Substitutions in a minibinder against a Desulfurivibrio universal stress protein

The target is a universal stress protein from Desulfurivibrio, or possibly one domain of it: MVNPEPEIKKILVPLDFSGNSIMLIKKASKVAKELGAELEIVHVVESLAPYMGFAVPHIPLDSMGKDLYGYAEKKMESFLAENLSDDIPHQAKIITGNDAAAEIIRHAEENNCDLIIIATQGFKGLPKFLFGSVAERVLKQAHCPVMTVKPR

The starting design is a 90-residue minibinder: LSSDIILKIKKPVGKDVHIKVDVIIKENGKIKKEVTANLTINKDDGSYDLEITIKSDDDDDDDDDIKVEVSGGFLIVTLSEDITLYIPLR

Backbone model:
């Protein structure tokens, strides 16, 4: 009997453009191709809105915020052109916010993502709770399955 | 290693919690391992039954990392030293 079953149709892939992002997008691409799913690729850029009420001499905060977002957009475009095959359906978005894990979880819910594929990072010399490990927080709070990928 | 992971997750609709996870690991287009986990959770007392089937290609003995367990509110499928799938039970 064929039951209606949840399908994995949209896979959220948060990127931080670290050295692990190439491995992550390639692994996610293979999963998407095998499942017939599309990729939702996101990067979270820190919002400068909390700082706009404090003038900092010689630092134009509004212009810096636009520069950070624009840089992220260009970097995403270049990254995907180099590392993502044209036959993988996808959307890419830059999200502004100060809590990457919260933004990733909100985006997954608002866009009906069925799986999150996220890289874990090893910390040498830093306690992982100091970073609030984005992957750990996403894992604990996401309502959909999460696949963690450890870089080699 | 150039490994492909094919993932099928089935959470049927209904009163009881039944989760079926099929994971197919391919290497160079050839199926290397198949992992099936069937989890049934009794809503009355929170007990669970977990059935696991792991099928490996006999000419490849690198399967020491496959593990399936229920812990911390998750069905956890460890596919390799580097890849783990967490399925929330909530």
């Amino acid at each position: 009997m064929v039951n209606p079953e949840p399908e994995i149709k949209k896979i959220l892939v948060p990127l931080d453009f670290s050295g692990n992002s190439i491995m992550l997008i390639k692994k996610a691409s293979k999963v998407a191709k095998e499942l017939g799913a599309e990729l939702e690729i996101v990067h979270v850029v820190e919002s400068l809105a909390p700082y706009m009420g404090f003038a900092v001499p010689h630092i134009p905060l509004d212009s810096m915020g636009k520069d950070l977002y624009g840089y992220a957009e260009k970097k995403m475009e270049s990254f995907l052109a180099e590392n993502l095959s044209d036959d993988i359906p996808h959307q890419a978005k830059i999200i502004t916010g100060n809590d990457a894990a919260a933004e990733i979880i909100r985006h997954a819910e608002e866009n009906n993502c069925d799986l999150i594929i996220i890289a874990t990072q090893g910390f040498k010399g830093l306690p992982k709770f100091l970073f609030g490990s984005v992957a750990e927080r996403v894992l604990k709070q996401a309502h959909c399955p999460v696949m963690t990928v450890k870089p080699r | 290693l150039s490994s492909d992971i094919i993932l099928k997750i089935k959470k049927p609709v209904g009163k009881d919690v039944h989760i079926k996870v099929d994971v197919i690991i391919k290497e160079n287009g050839k199926i290397k391992k198949e992992v099936t986990a069937n989890l049934t959770i009794n809503k009355d007392d929170g007990s669970y039954d977990l059935e696991i089937t792991i099928k490996s290609d006999d000419d490849d003995d690198d399967d020491d990392d496959i593990k399936v367990e229920v812990s911390g509110g998750f069905l956890i499928v460890t596919l390799s030293e580097d890849i783990t799938l967490y399925i929330p039970l909530r």

All structures and outcomes described here come from prediction, and none reflects a measured affinity.

1. The binder with lysine 11 changed to tryptophan is predicted to match the starting design, which remains the reference, the best design so far. Lys11, in the binder's first strand, only grazes target Pro6, whereas the indole rests against both Pro6 and Pro145. The backbone of binder Glu81 also gains a hydrogen bond to target Lys150, but these additions bring no evident benefit.

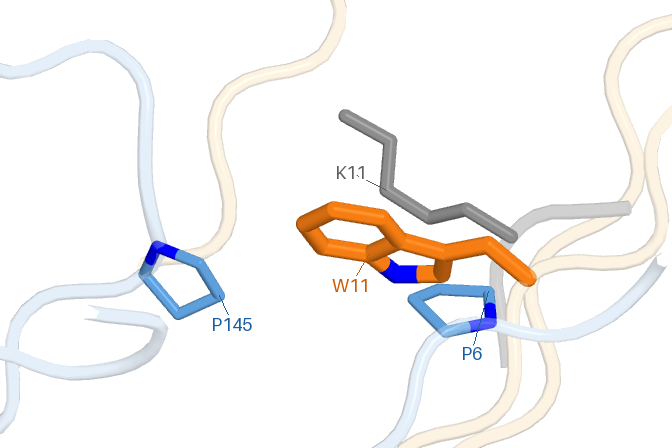
Lysine 11 to tryptophan beside target Pro6 and Pro145, with the old side chain in gray, the new one in orange and target residues in blue. Throughout, dashed lines are the polar contacts of just the one model drawn; the discussion ignores those that don't recur across predictions.

2. When isoleucine 83 to valine is assessed, the modelled binder performs like the reference. Ile83, in the seventh strand, lies against target Lys27 and Met147. Valine, one carbon shorter, retains only Met147, which suggests that the Lys27 contact is dispensable.

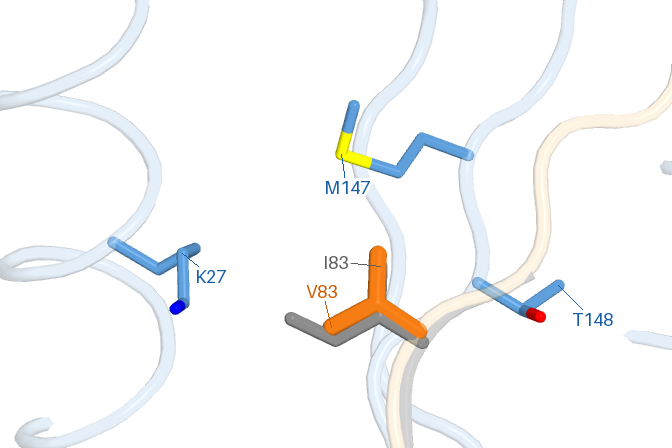
Isoleucine 83 to valine, with target Lys27, Met147 and Thr148.

3. Applied to the reference, phenylalanine 74 to leucine is predicted to be binding-neutral. The aromatic ring in the sixth strand sits against target Leu139, which leucine scarcely reaches. Elsewhere, binder Pro88 gains contact with target His143, while binder Arg90 loses its hydrogen bond to the backbone of target Ala142. Close packing from position 74 appears to be optional.

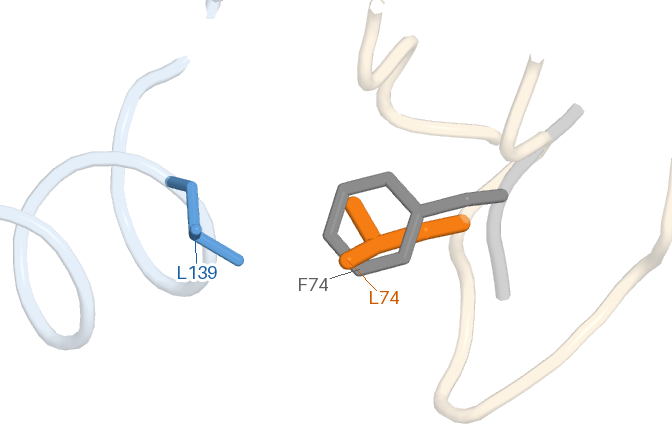
Phenylalanine 74 to leucine, with target Leu139.

4. The variant carrying leucine 79 to isoleucine is expected to outbind the reference. Leu79, in the sixth strand, has no steady target contact, and isoleucine only brushes target Met147. A salt bridge also appears between binder Lys26 and target Glu34. The gain may be indirect, since β-branched side chains suit strands and could steady the binder's sheet. This variant becomes the reference.

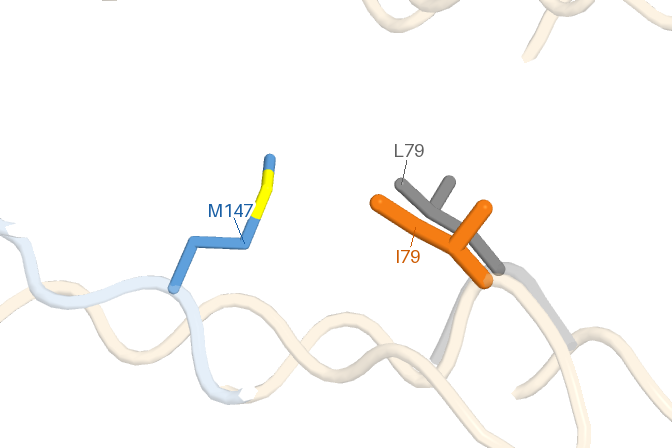
Leucine 79 to isoleucine, with target Met147.

5. With threonine 84 changed to valine, the binder performs like the reference in the predictions. Both residues hydrogen-bond to target Thr148 through their backbone, pairing the seventh strand with a target strand. Valine has nearly the shape of threonine but lacks its hydroxyl, so that group seems unnecessary.

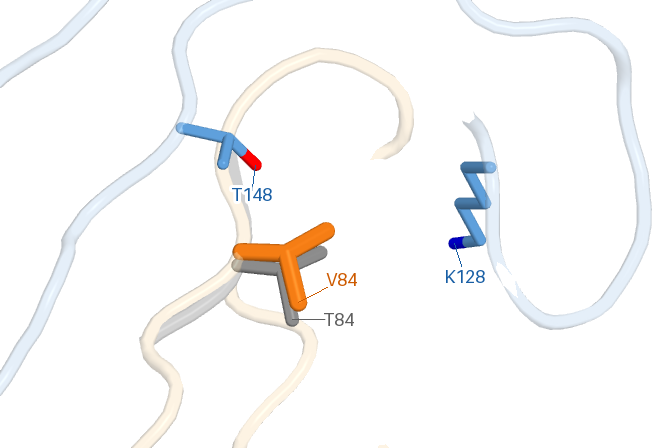
Threonine 84 to valine, with target Lys128 and Thr148.

6. Substituting isoleucine 83 to leucine disfavors predicted binding. Leucine keeps target Met147 but exchanges Lys27 for Val149. The backbone hydrogen bond from binder Ser3 to target Lys27 is lost, as is the packing of binder Leu7 against target Ile8. Since valine also gives up the Lys27 contact without penalty, the likelier cause is the loss of β-branching, which may alter how the strand sits.

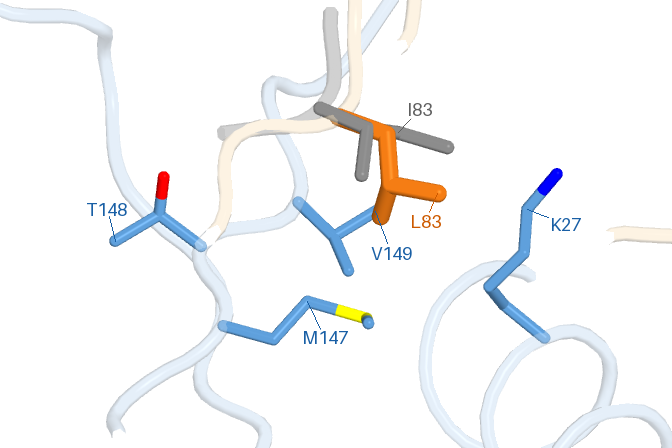
Isoleucine 83 to leucine, with target Lys27, Met147, Thr148 and Val149.

7. The binder with leucine 85 changed to alanine is predicted to underperform the reference by a wide margin. Leu85 packs against target Met147 from the seventh strand, whereas a methyl group makes only glancing contact with Val146 and Met147. Binder Ser3, Asp4 and Leu7 also lose contacts with target Lys27, Glu34 and Ile8, respectively. Removing this hydrophobic bulk probably leaves a gap and loosens the binder's N-terminal segment.

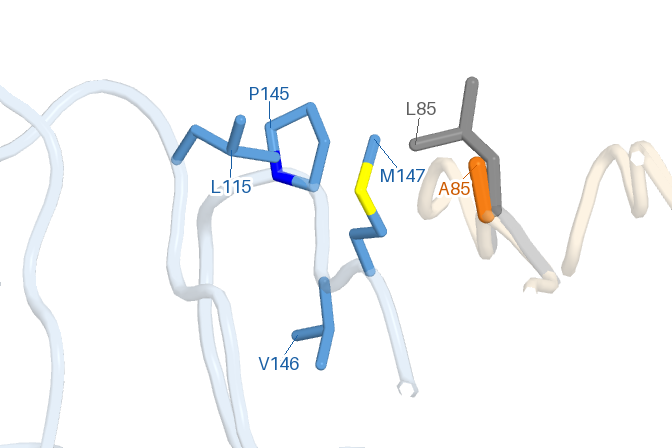
Leucine 85 to alanine, with target Leu115, Pro145, Val146 and Met147.

8. On assessment of proline 12 to glutamate, the modelled binder outperforms the reference. Neither residue makes a steady contact with the target, so the contacts do not explain the gain. One possibility is that the first strand benefits from regaining the backbone amide hydrogen that proline lacks. The substitution is carried forward, alongside Ile79, in the new reference.

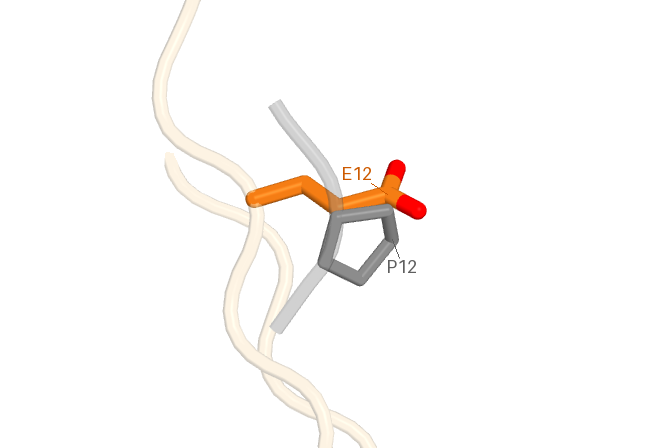
Proline 12 to glutamate, with no target residue near enough to be drawn.

9. Introduced into the reference, leucine 7 to tryptophan strongly disfavors computed binding. Leu7, in the first strand, lies against target Ile8 and Met147, while tryptophan holds only Met147. A new hydrogen bond from the backbone of binder Ser3 to target Lys30 does not compensate. The rigid indole is probably too large for a space that fits leucine.

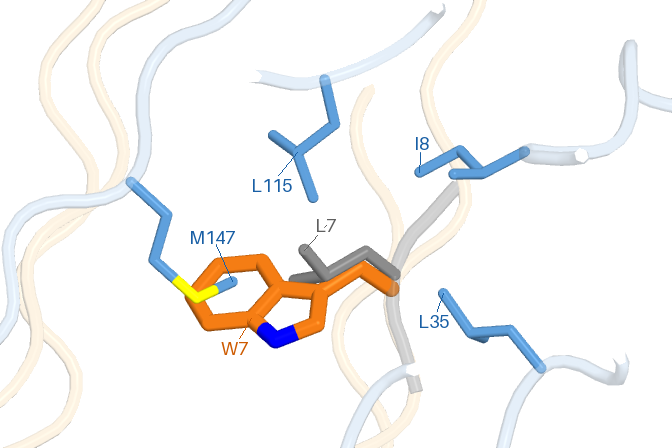
Leucine 7 to tryptophan, with target Ile8, Leu35, Leu115 and Met147.

10. The variant with leucine 7 changed to asparagine is expected to underperform the reference. Leucine's packing gives way to faint contacts with target Ile8, Leu35 and Met147, and binder Asp4 no longer rests against target Glu34. A polar amide is poorly suited to these nonpolar neighbors. Together with the larger loss for tryptophan, this suggests that the site selects for both size and hydrophobicity.

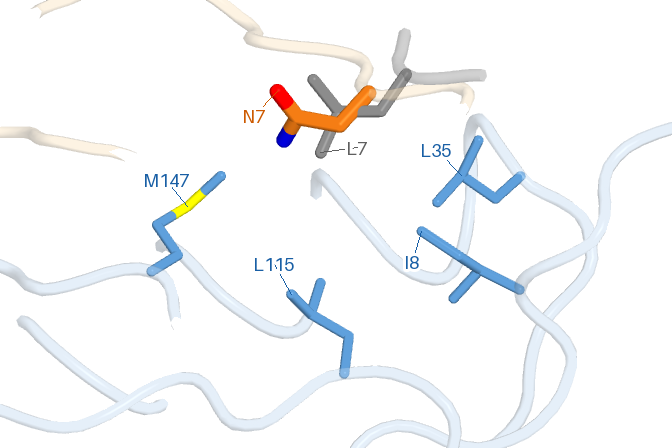
Leucine 7 to asparagine, with target Ile8, Leu35, Leu115 and Met147.

11. Assessed with isoleucine 87 changed to valine, the binder is predicted to perform like the reference. Either side chain packs against target Pro145 from the seventh strand. A smaller β-branched residue apparently covers the proline ring well enough.

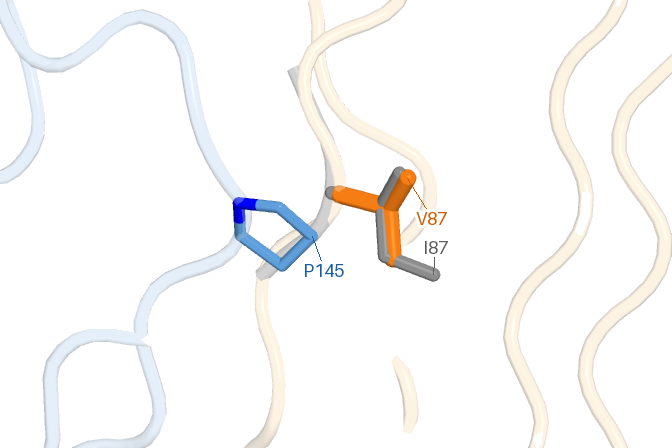
Isoleucine 87 to valine, with target Pro145.

12. Applied to the reference, isoleucine 9 to glycine sharply disfavors predicted binding. Ile9 also rests on target Pro145, in this case from the first strand, while glycine loses that contact and merely skims target Glu5. The penalty plausibly combines the loss of hydrophobic packing with greater backbone flexibility in the strand.

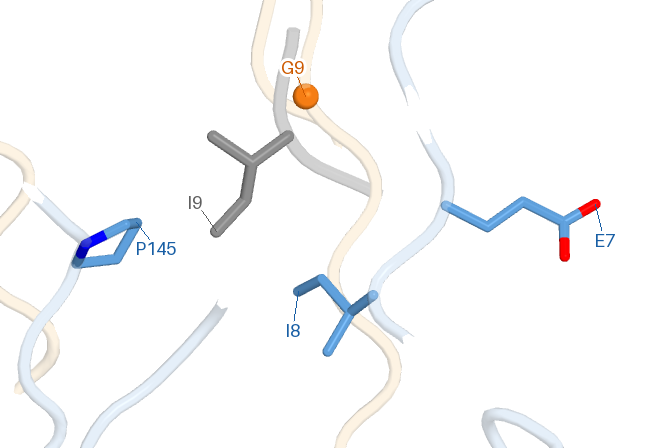
Isoleucine 9 to glycine, with target Glu7, Ile8 and Pro145.

13. The binder with isoleucine 5 changed to lysine falls far below the reference in computed binding. Ile5, in the first strand, only lightly touches Val31 and Glu34 of a target helix, and lysine keeps just a marginal contact with Glu34, forming no salt bridge. More tellingly, binder Leu7 loses its packing against both target Ile8 and Met147. Ile5 may therefore matter chiefly for holding the strand in place.

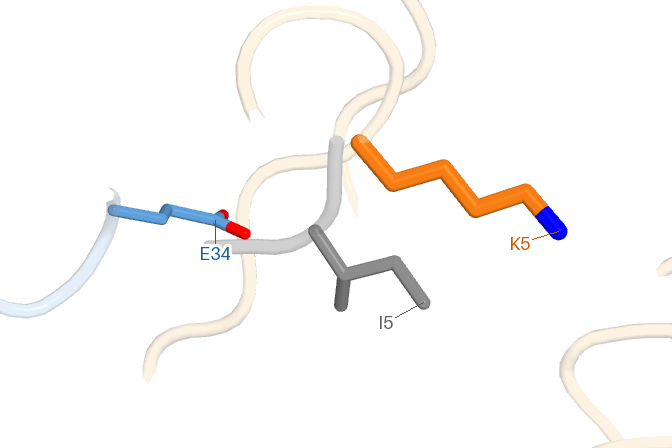
Isoleucine 5 to lysine, with target Glu34.

14. Isoleucine 83 to valine is assessed again, now with Ile79 and Glu12 present, and the modelled binder performs like the reference. As before, valine gives up target Lys27 and keeps Met147. The agreement across two backgrounds supports the inference that branching matters more than reach here.

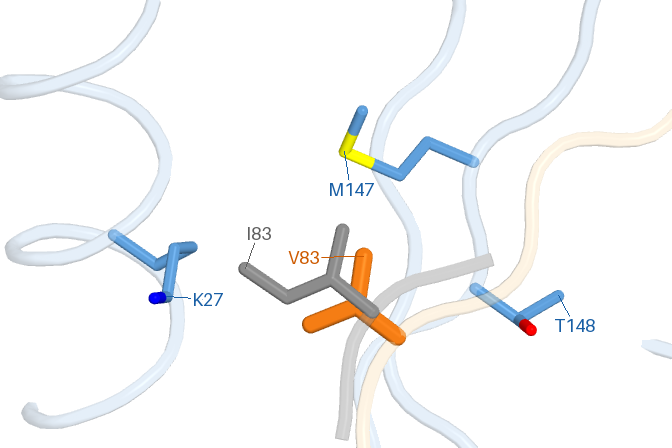
Isoleucine 83 to valine, with target Lys27, Met147 and Thr148.

15. Applied to the current reference, threonine 84 to valine is predicted to be binding-neutral. The backbone hydrogen bonds to target Thr148 persist, again indicating that this position contributes mainly through its main chain.

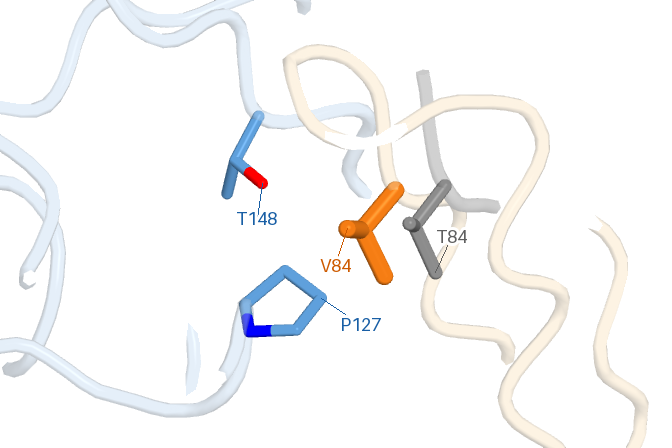
Threonine 84 to valine, with target Pro127 and Thr148.

16. The variant carrying serine 3 to tyrosine is expected to match the reference. In the binder's N-terminal loop, serine and tyrosine alike make only fleeting contact with target Lys30. The ring finds no surface to pack against, which probably explains why its added bulk has little effect.

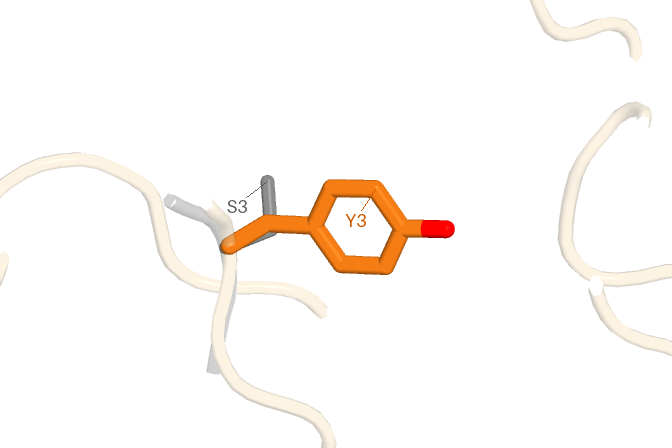
Serine 3 to tyrosine, with no target residue near enough to be drawn.

17. When aspartate 82 to glutamate is assessed, the binder performs like the reference in the predictions. Asp82, in the loop before the seventh strand, packs against target Lys150, shares a backbone hydrogen bond with it and forms a salt bridge with target Arg152. Glutamate keeps the backbone bond, but its longer side chain packs against Arg152 in place of the other two contacts. This particular salt bridge seems not to be essential.

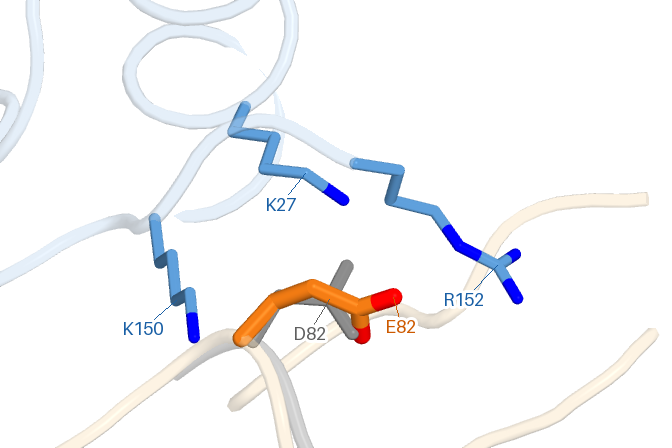
Aspartate 82 to glutamate, with target Lys27, Lys150 and Arg152.

The best design overall is variant 8, which combines leucine 79 to isoleucine with proline 12 to glutamate. Its interface is modelled with confidence, and it is predicted to bind far better than the starting design.

Its sequence is: LSSDIILKIKKEVGKDVHIKVDVIIKENGKIKKEVTANLTINKDDGSYDLEITIKSDDDDDDDDDIKVEVSGGFLIVTISEDITLYIPLR

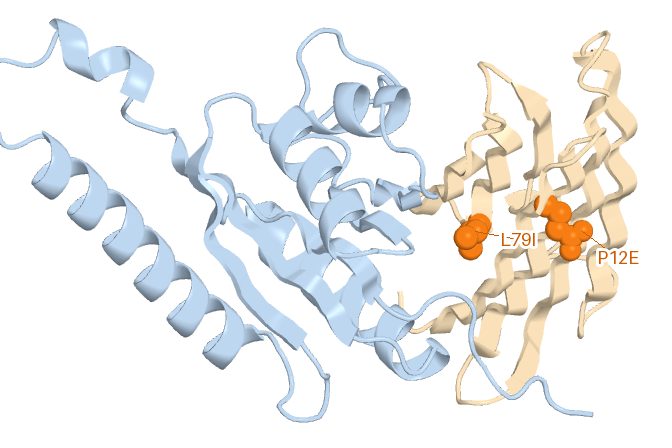
The final complex, with the target in pale blue, the binder in pale orange and the side chains that differ from the start as orange spheres.

For this target, the predictions favor a binder that pairs with its C-terminal strand and covers the adjacent nonpolar surface. Binder Asp82, Thr84 and Tyr86 make backbone hydrogen bonds with target Lys150, Thr148 and Val146, respectively. The side-chain packing that appears most important comes from binder Leu7 and Leu85 on target Met147, with Leu7 also reaching target Ile8, and from binder Ile9 on target Pro145. These positions call for medium-sized aliphatic residues, as does position 5, despite its slight direct contact.

Isoleucine or valine serves at binder positions 83 and 87, while isoleucine at 79 and glutamate at 12 are favored, possibly through effects on the binder's own strands. Positions 3, 11, 74, 82 and 84 tolerate the substitutions tried, without predicted gain. The changes to avoid are stripping away the side chain at 9 or 85, placing a bulky or polar residue at 7, introducing lysine at 5, and giving up β-branching at 83.